# Side-chain chemistry at a nanobody interface with a RES domain-containing protein

The site considered here, on a bacterial RES domain-containing protein, poses a problem of mixed chemistry. Aromatic rings lie beside glycine-rich loops and charged side chains, so a binder must cover nonpolar surface while still satisfying the polar groups nearby. All structures and outcomes below come from structure prediction, and none from a binding measurement.

The target sequence is: MTAVWRIEKEKYAREAFSGDGAFFFGGRWNQAGTRIIYASQTLALAALEKFVHLQADCGAMRFVCFKIKIPAGVKIKTLESASLPAGWRKSPATDATKDLGTRWAQKMESALLRVPSVIIPPEFDYLINPRHPDYRLLKIGKPADFSFDPRMWTR

The starting binder, a 121-residue nanobody, is: EVQLVESGGGLVQAGGSLRLSCAASGRTSIIKIYGWFRQAPGKERTFVARINTDDGSTYYADSVKGRFTISRDNAKNTVYLQMNSLKPEDTAIYYCAAAHDNMGSSPADYWGQGTQVTVSS

A model of the two together, with the target as the first chain:
């Protein structure tokens, strides 16, 4: 059984699995208008993924984390880095990766898509399609308090 | 803090045009993305258009492509939605939204109060 992790702002803990953030603004792997839940292979990776987009004045912001257990019968499609479009690691993200994840979600290919992390390329992030029938099989843990180490904000 | 105030809504006949404005104030330099969303009565809020502050790139919902244009005036800290060829299906409350991160993990950080657009047949 694979476990993945998601960090969310505490004020959005109840909406953490709605896909609203990706739906409203898009993400690296989806265009706006498509519901995707982003998670990471490890809690440490999830923390790095969240941190690189926070402003220095977010040190007082409160977060929660979720452990998501994926039963063995749930299909996970994997995109390997060797098969990705040129520029997939650019910042800001280009339409190439956004369209890839959008089409995967629209076609209902799997409940999860495993993609390389731009931050830590040997590791993976996971896209979760909340509209896929197998989404209901995922075991989403209760929110737990999460804090970045205070020294991360003062460097 | 960022505050967003929409204006320009109203009643318009099908086929007509309307331009919405979203005035942003406060710490606007931290905003990476602006968007327009809409909510018809009894339905969930849906995406209309977005614009990235870094490179000005835009993206539109399929239902509005070719009819709506999002734009931004940096000097005025104002985001616009030009709505042409309006249809009764476009009737909704239109919300301006902004976020200071766009990694697809969180809802927008700031929302306006909304402005009503009503398209009569």
């Amino acid at each position: 059984m694979t476990a993945v992790w998601r960090i969310e702002k505490e004020k959005y803990a109840r909406e953490a699995f709605s896909g609203d953030g990706a739906f409203f603004f898009g993400g690296r792997w989806n265009q706006a208008g498509t519901r995707i839940i982003y998670a990471s292979q490890t809690l440490a990776l999830a923390a790095l993924e969240k941190f690189v987009h926070l402003q220095a004045d977010c040190g007082a912001m409160r977060f929660v984390c979720f452990k998501i257990k994926i039963p063995a019968g749930v299909k996970i499609k994997t995109l390997e880095s060797a098969s990705l479009p040129a520029g997939w690691r650019k910042s800001p993200a280009t339409d190439a990766t956004k369209d890839l994840g959008t089409r995967w979600a629209q076609k209902m290919e799997s409940a999860l898509l495993r993609v390389p992390s731009v931050i830590i390329p040997p590791e993976f992030d996971y896209l979760i399609n909340p509209r896929h029938p197998d989404y209901r099989l995922l075991k989403i843990g209760k929110p737990a308090d999460f804090s970045f180490d205070p020294r991360m904000w003062t460097r | 803090e960022v505050q967003l105030v929409e204006s320009g809504g109203g009643l318009v006949q099908a086929g007509g045009s309307l331009r919405l404005s979203c005035a942003a104030s406060g710490r606007t330099s931290i905003i990476k993305i602006y968007g327009w969303f809409r909510q018809a009565p009894g339905k969930e809020r849906t995406f209309v258009a977005r614009i990235n502050t870094d490179d000005g790139s835009t993206y539109y919902a399929d239902s509005v492509k070719g009819r709506f244009t999002i734009s931004r005036d940096n000097a005025k800290n104002t985001v616009y939605l030009q709505m042409n060829s309006l249809k009764p299906e476009d009737t909704a409350i239109y919300y301006c939204a902004a976020a200071h991160d766009n990694m697809g993990s969180s809802p927008a950080d700031y929302w306006g109060q909304g402005t009503q657009v009503t398209v009569s047949s």

Residues are numbered sequentially along each chain, not by an antibody scheme. Every substitution is in the binder, and each mutant is compared with the parent sequence, meaning the best design up to that point.

## CDR3 and the CDR2 flank

Our model estimates that A108Y diminishes binding. In the parent, A108 of CDR3 lies against the target's F25 and hydrogen-bonds through its backbone to the target's Y12. The mutant has no reliable placement, which suggests that a tyrosine is too bulky for the space between these rings.

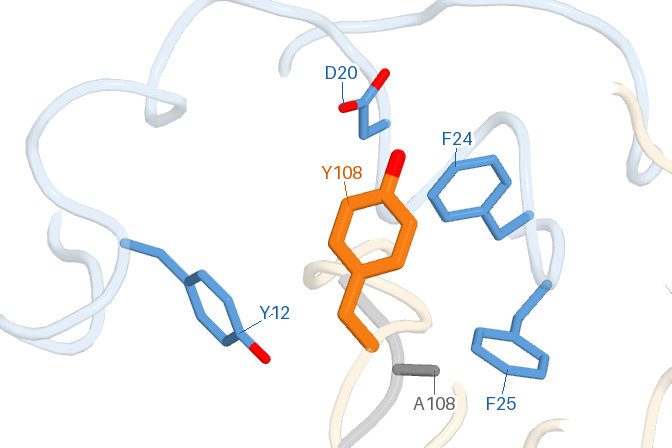
A108Y is overlaid on the parent pose near Y12, F24 and F25, with the old side chain in gray, the new one in orange and target residues in blue. Dashes in these pictures mark polar contacts in a single prediction; the text goes by what most predictions agree on, which may be fewer bonds.

G104L+S106T is predicted to render the binder less potent. In CDR3, G104 skims the target around G21, G27 and Y38, while S106 hydrogen-bonds to the target's E8 and K50. The model cannot dock the mutant with confidence. Either the leucine or threonine's extra methyl group could crowd this polar region.

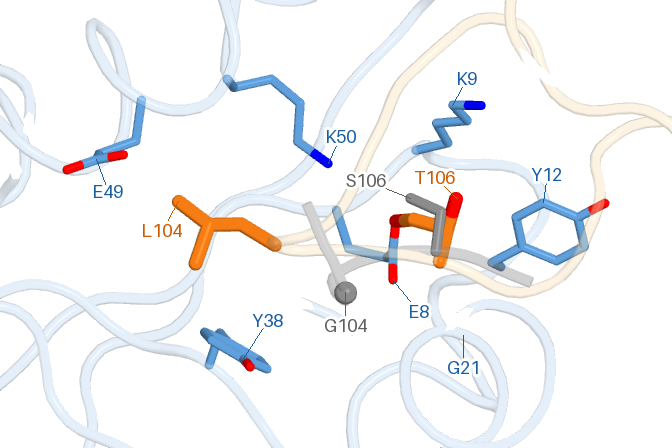
G104L+S106T is shown with target residues E8, K9, Y38 and K50.

The computed effect of Y59H on binding is roughly neutral. The CDR2 tyrosine rests on the target's Q31 and A32, whereas histidine only brushes Q31. Elsewhere, binder H100 gains contact with the target's M61, and binder F47 leaves G33. The exchange seems to cost little, and the parent is kept.

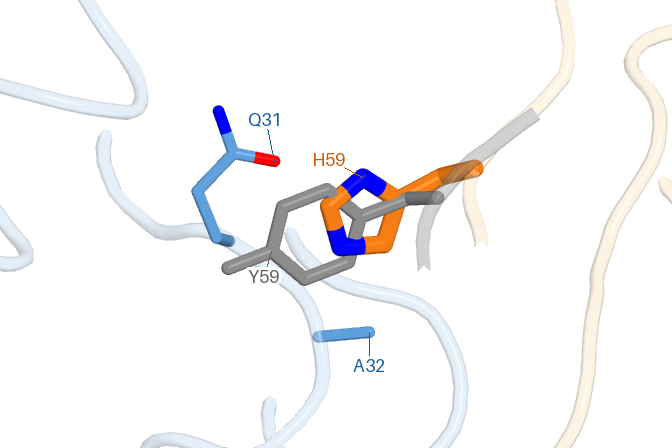
Y59H is shown beside target residues Q31 and A32.

Against the parent sequence, D101L+G104H is expected to lose on binding. D101 of CDR3 forms a salt bridge with the target's K9 and leans on H53, and G104 makes only glancing contacts. No dependable pose remains. Removing the charge and enlarging the glycine are both plausible causes.

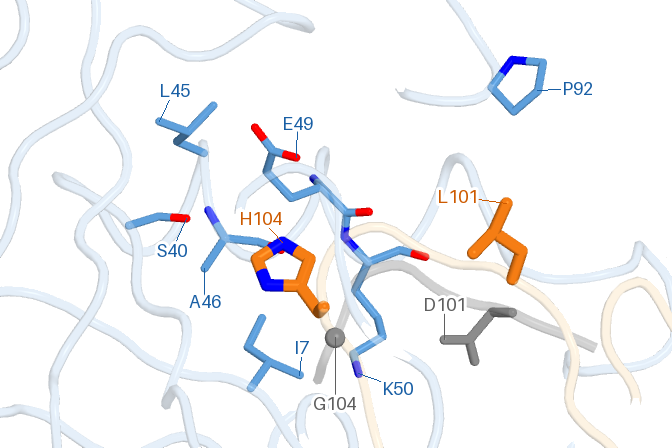
D101L+G104H is overlaid on the parent pose near target residues I7, E49, K50 and P92.

When Y59F is modeled, the complex is essentially unaffected. Phenylalanine keeps the contact with the target's A32 but not Q31. Binder F47 trades the target's G33 for F24, and binder S106 loses its hydrogen bond to E8. The tyrosine hydroxyl thus appears dispensable, although the parent is again retained.

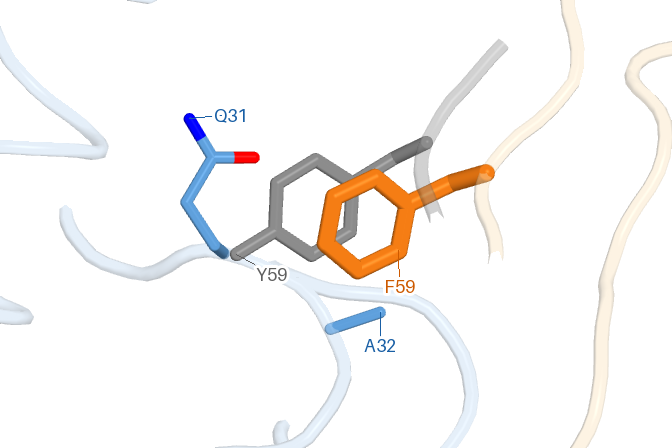
Y59F is shown beside target residues Q31 and A32.

## The loops facing the target's Y12 and F25

For G35R+N102L, the prediction is that binding worsens. G35 of CDR1 just reaches the target's F25, and N102 of CDR3 grazes G26 and G27. The mutant's position is uncertain. An arginine may not fit where glycine stood, but the contacts do not separate its effect from the leucine's.

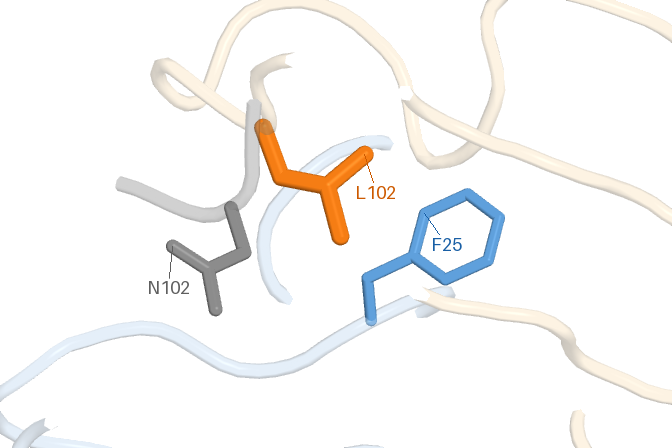
N102L is overlaid on the parent pose near the target's F25.

Our model estimates that D101T+P107A weakens binding. The pair removes both the carboxylate that pairs with the target's K9 and the CDR3 proline ring that sits on Y12. No trustworthy pose is found, and either loss could be responsible.

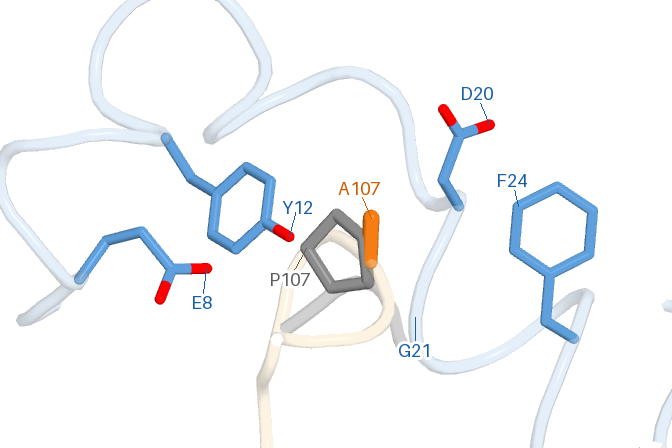
P107A is shown among target residues E8, Y12, G21 and F24.

N52L+P107G is expected to make the binder more potent. N52 of CDR2 has no stable partner, and its replacement only brushes the target's K98. G107 gives up proline's packing on Y12 for light contact with Y12 and F25. The binder also shifts: its F47 moves from the target's A32 and G33 to F24, its Y59 moves from Q31 to G33, and its S106 gains a backbone hydrogen bond to E8. A more flexible CDR3 may allow this resettling, though neither substitution is tested alone. This mutant becomes the parent sequence.

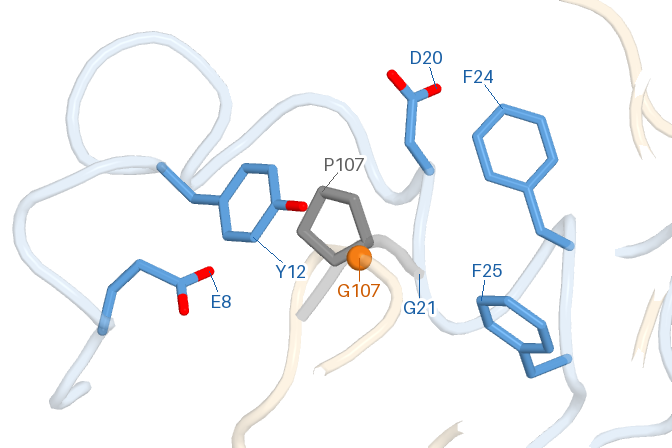
P107G is shown among target residues E8, Y12, F24 and F25.

The predicted effect of G35T+S105R is strongly negative. G35 now has no steady contact, and S105 of CDR3 lies loosely against the target's E8, K9 and K50. The mutant cannot be placed reliably. A long cation could be repelled by the lysines, or threonine could disturb the nanobody's own packing.

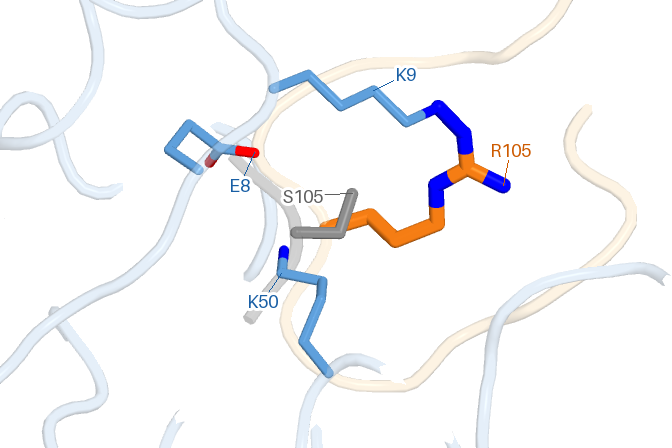
S105R is shown with target residues E8, K9 and K50.

## CDR1, CDR2 and the rim of the site

Against the parent sequence, D54S+D101S is predicted to bind less well. D54 of CDR2 rests on the target's P92, while D101 only skims H53 in this pose. The mutant yields no convincing complex. Both substitutions remove negative charge, but these modest contacts do not explain the loss.

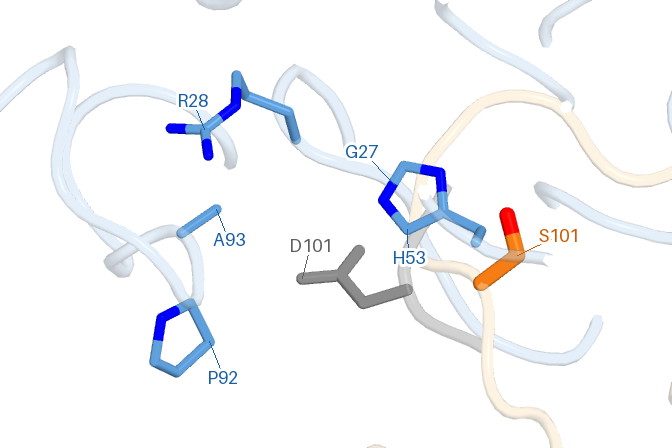
D101S is shown near target residues R28, H53 and P92.

When R27Y+G104S is modeled, the complex is destabilized. R27 of CDR1 lightly touches the target from Q55 to D57, and G104 lies close to R6, I7, E8 and K50. The mutant's pose is unresolved. Every replacement of G104 has accompanied a loss, hinting that the loop needs glycine here, although each came with a second substitution.

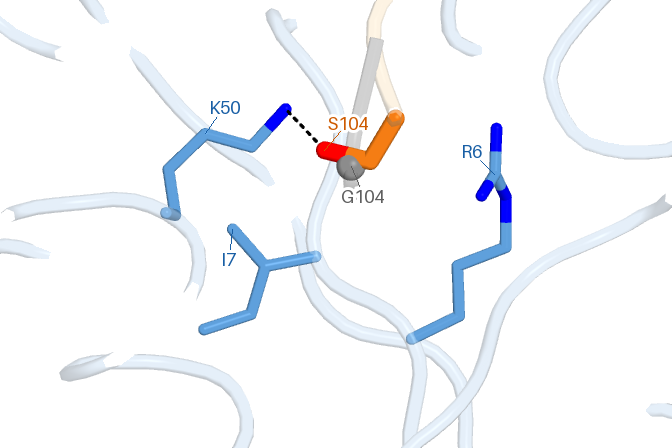
G104S is shown beside target residues R6, I7 and K50.

With R50F, predicted binding worsens sharply. R50 of CDR2 makes only faint contact with the target's F24, F25 and A32, yet phenylalanine leaves the binder without a credible pose. An aromatic neighborhood evidently does not guarantee that another ring fits, and arginine's reach and hydrogen-bond donors may be what matter.

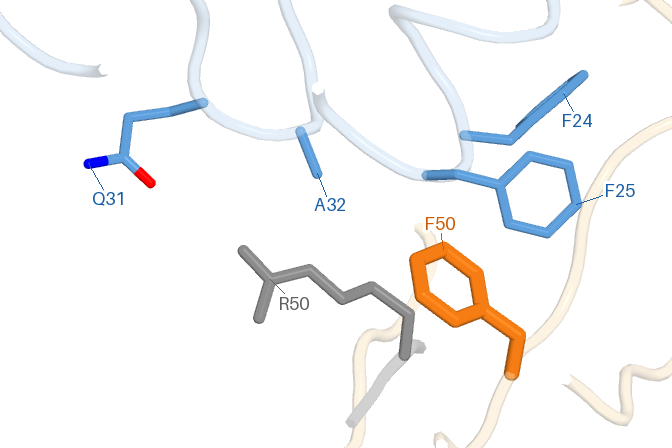
R50F is shown with target residues F24, F25, Q31 and A32.

Our model estimates that I33D+D54L greatly diminishes binding. In the parent, I33 of CDR1 covers the target's F25 and D54 meets P92, whereas the mutant has no well-defined placement. A carboxylate against a phenyl ring is probably costly, though the leucine may also contribute.

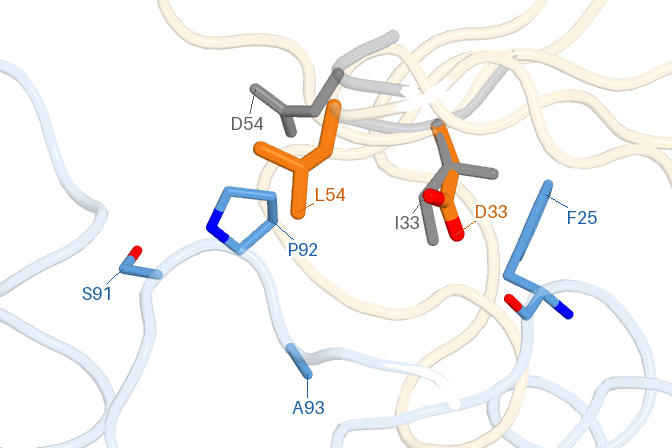
I33D+D54L is overlaid on the parent pose near target residues F25, S91 and P92.

## CDR3 and the aromatic patch

A108P renders the binder more potent in the prediction. Alanine in this parent offers only its backbone hydrogen bond to the target's Y12. Proline preserves that bond and adds packing against F25. Its compact ring plausibly fills a space too small for tyrosine, and may also stiffen the loop. A108P is carried forward.

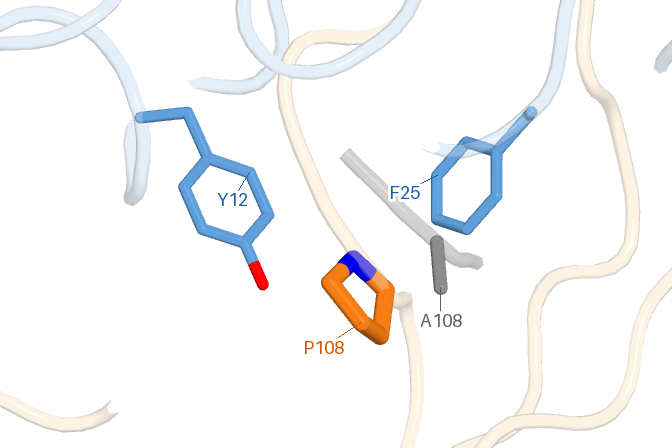
A108P is shown with target residues Y12 and F25.

The computed effect of A99L+M103L is strongly positive. A99 of CDR3 has no lasting contact in the parent, whereas L99 reaches the target's F25. Position 103 moves from the target's Y38 and H53 to G27 and R28. Meanwhile, binder R27 loses a salt bridge to D57, binder F37 leaves F24, and binder D109 loses a backbone hydrogen bond to K11. Better nonpolar packing seems to outweigh these losses, though the credit belongs to the pair, which joins the parent sequence.

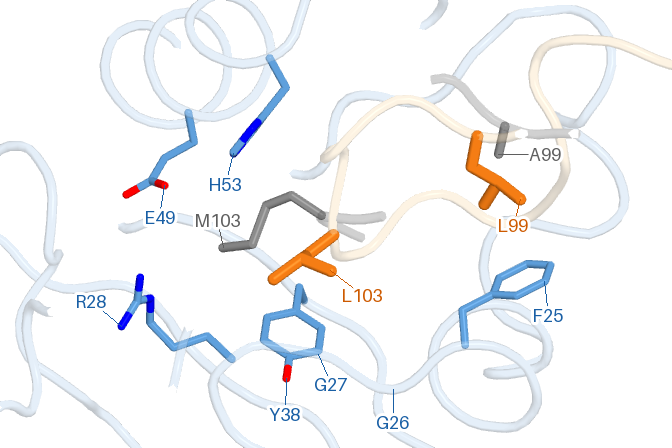
A99L+M103L is shown with target residues F25, G27, R28, Y38 and H53.

Against the parent sequence, R50Q+G107Y is predicted to lose by a wide margin. R50 here hydrogen-bonds to the backbone of the target's F24 and F25, while the shorter glutamine keeps only the packing on F25. Y107 exchanges glycine's backbone hydrogen bond to the target's K9 for contact with Y12, E15, D20, G21 and F24 and a hydrogen bond to S18. The pose shifts, and binder F47 leaves F24 as binder F37 reaches it. The added contacts apparently cannot make up for the lost backbone bonds and altered fit.

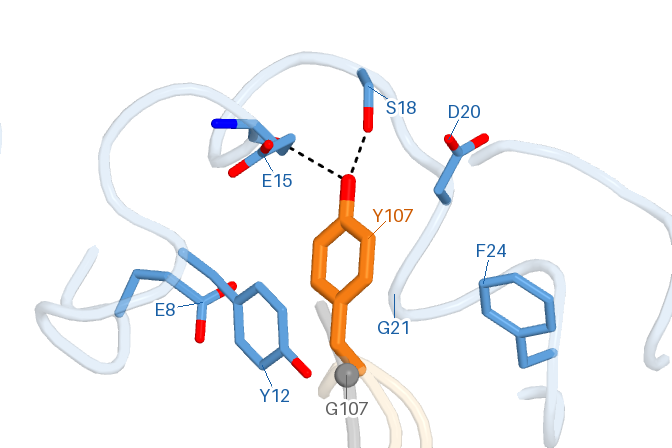
G107Y is shown among target residues Y12, E15, S18, D20 and F24.

## What the target asks of a binder

The best design carries N52L+A99L+M103L+P107G+A108P. It has a confidently modeled interface and is predicted to bind far better than the starting nanobody.

Its sequence is: EVQLVESGGGLVQAGGSLRLSCAASGRTSIIKIYGWFRQAPGKERTFVARILTDDGSTYYADSVKGRFTISRDNAKNTVYLQMNSLKPEDTAIYYCAALHDNLGSSGPDYWGQGTQVTVSS

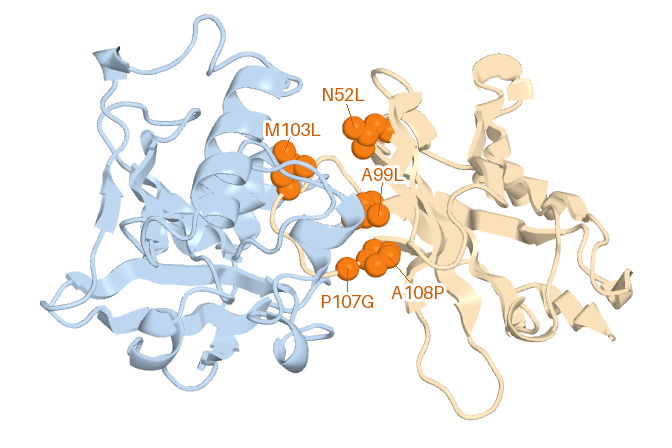
The final complex is shown with the target in pale blue, the binder in pale orange and the side chains that differ from the start as orange spheres.

The predictions favor a nonpolar enclosure for the target's F25, supplied by binder I33, F37, L99 and P108, with F47 on the neighboring F24 and L103 against G27 and R28. They also favor arginine at binder position 50, where it can bond to the backbone of the target's F24 and F25. Along the target's R6, E8 and K9, they favor the small CDR3 residues G104, S105, S106 and G107, which hydrogen-bond through backbone and hydroxyl groups. Binder D109 pairs with the target's K9, while P108 and W111 bond to Y12. Position 59 tolerates each ring tried, at least in the starting pose.

The clearest things to avoid are bulky aromatics at positions 50 and 108. Evidence from paired substitutions also argues, less firmly, against a charge at 33, larger side chains at 35 or from 104 to 107, and removal of the aspartates at 54 and 101.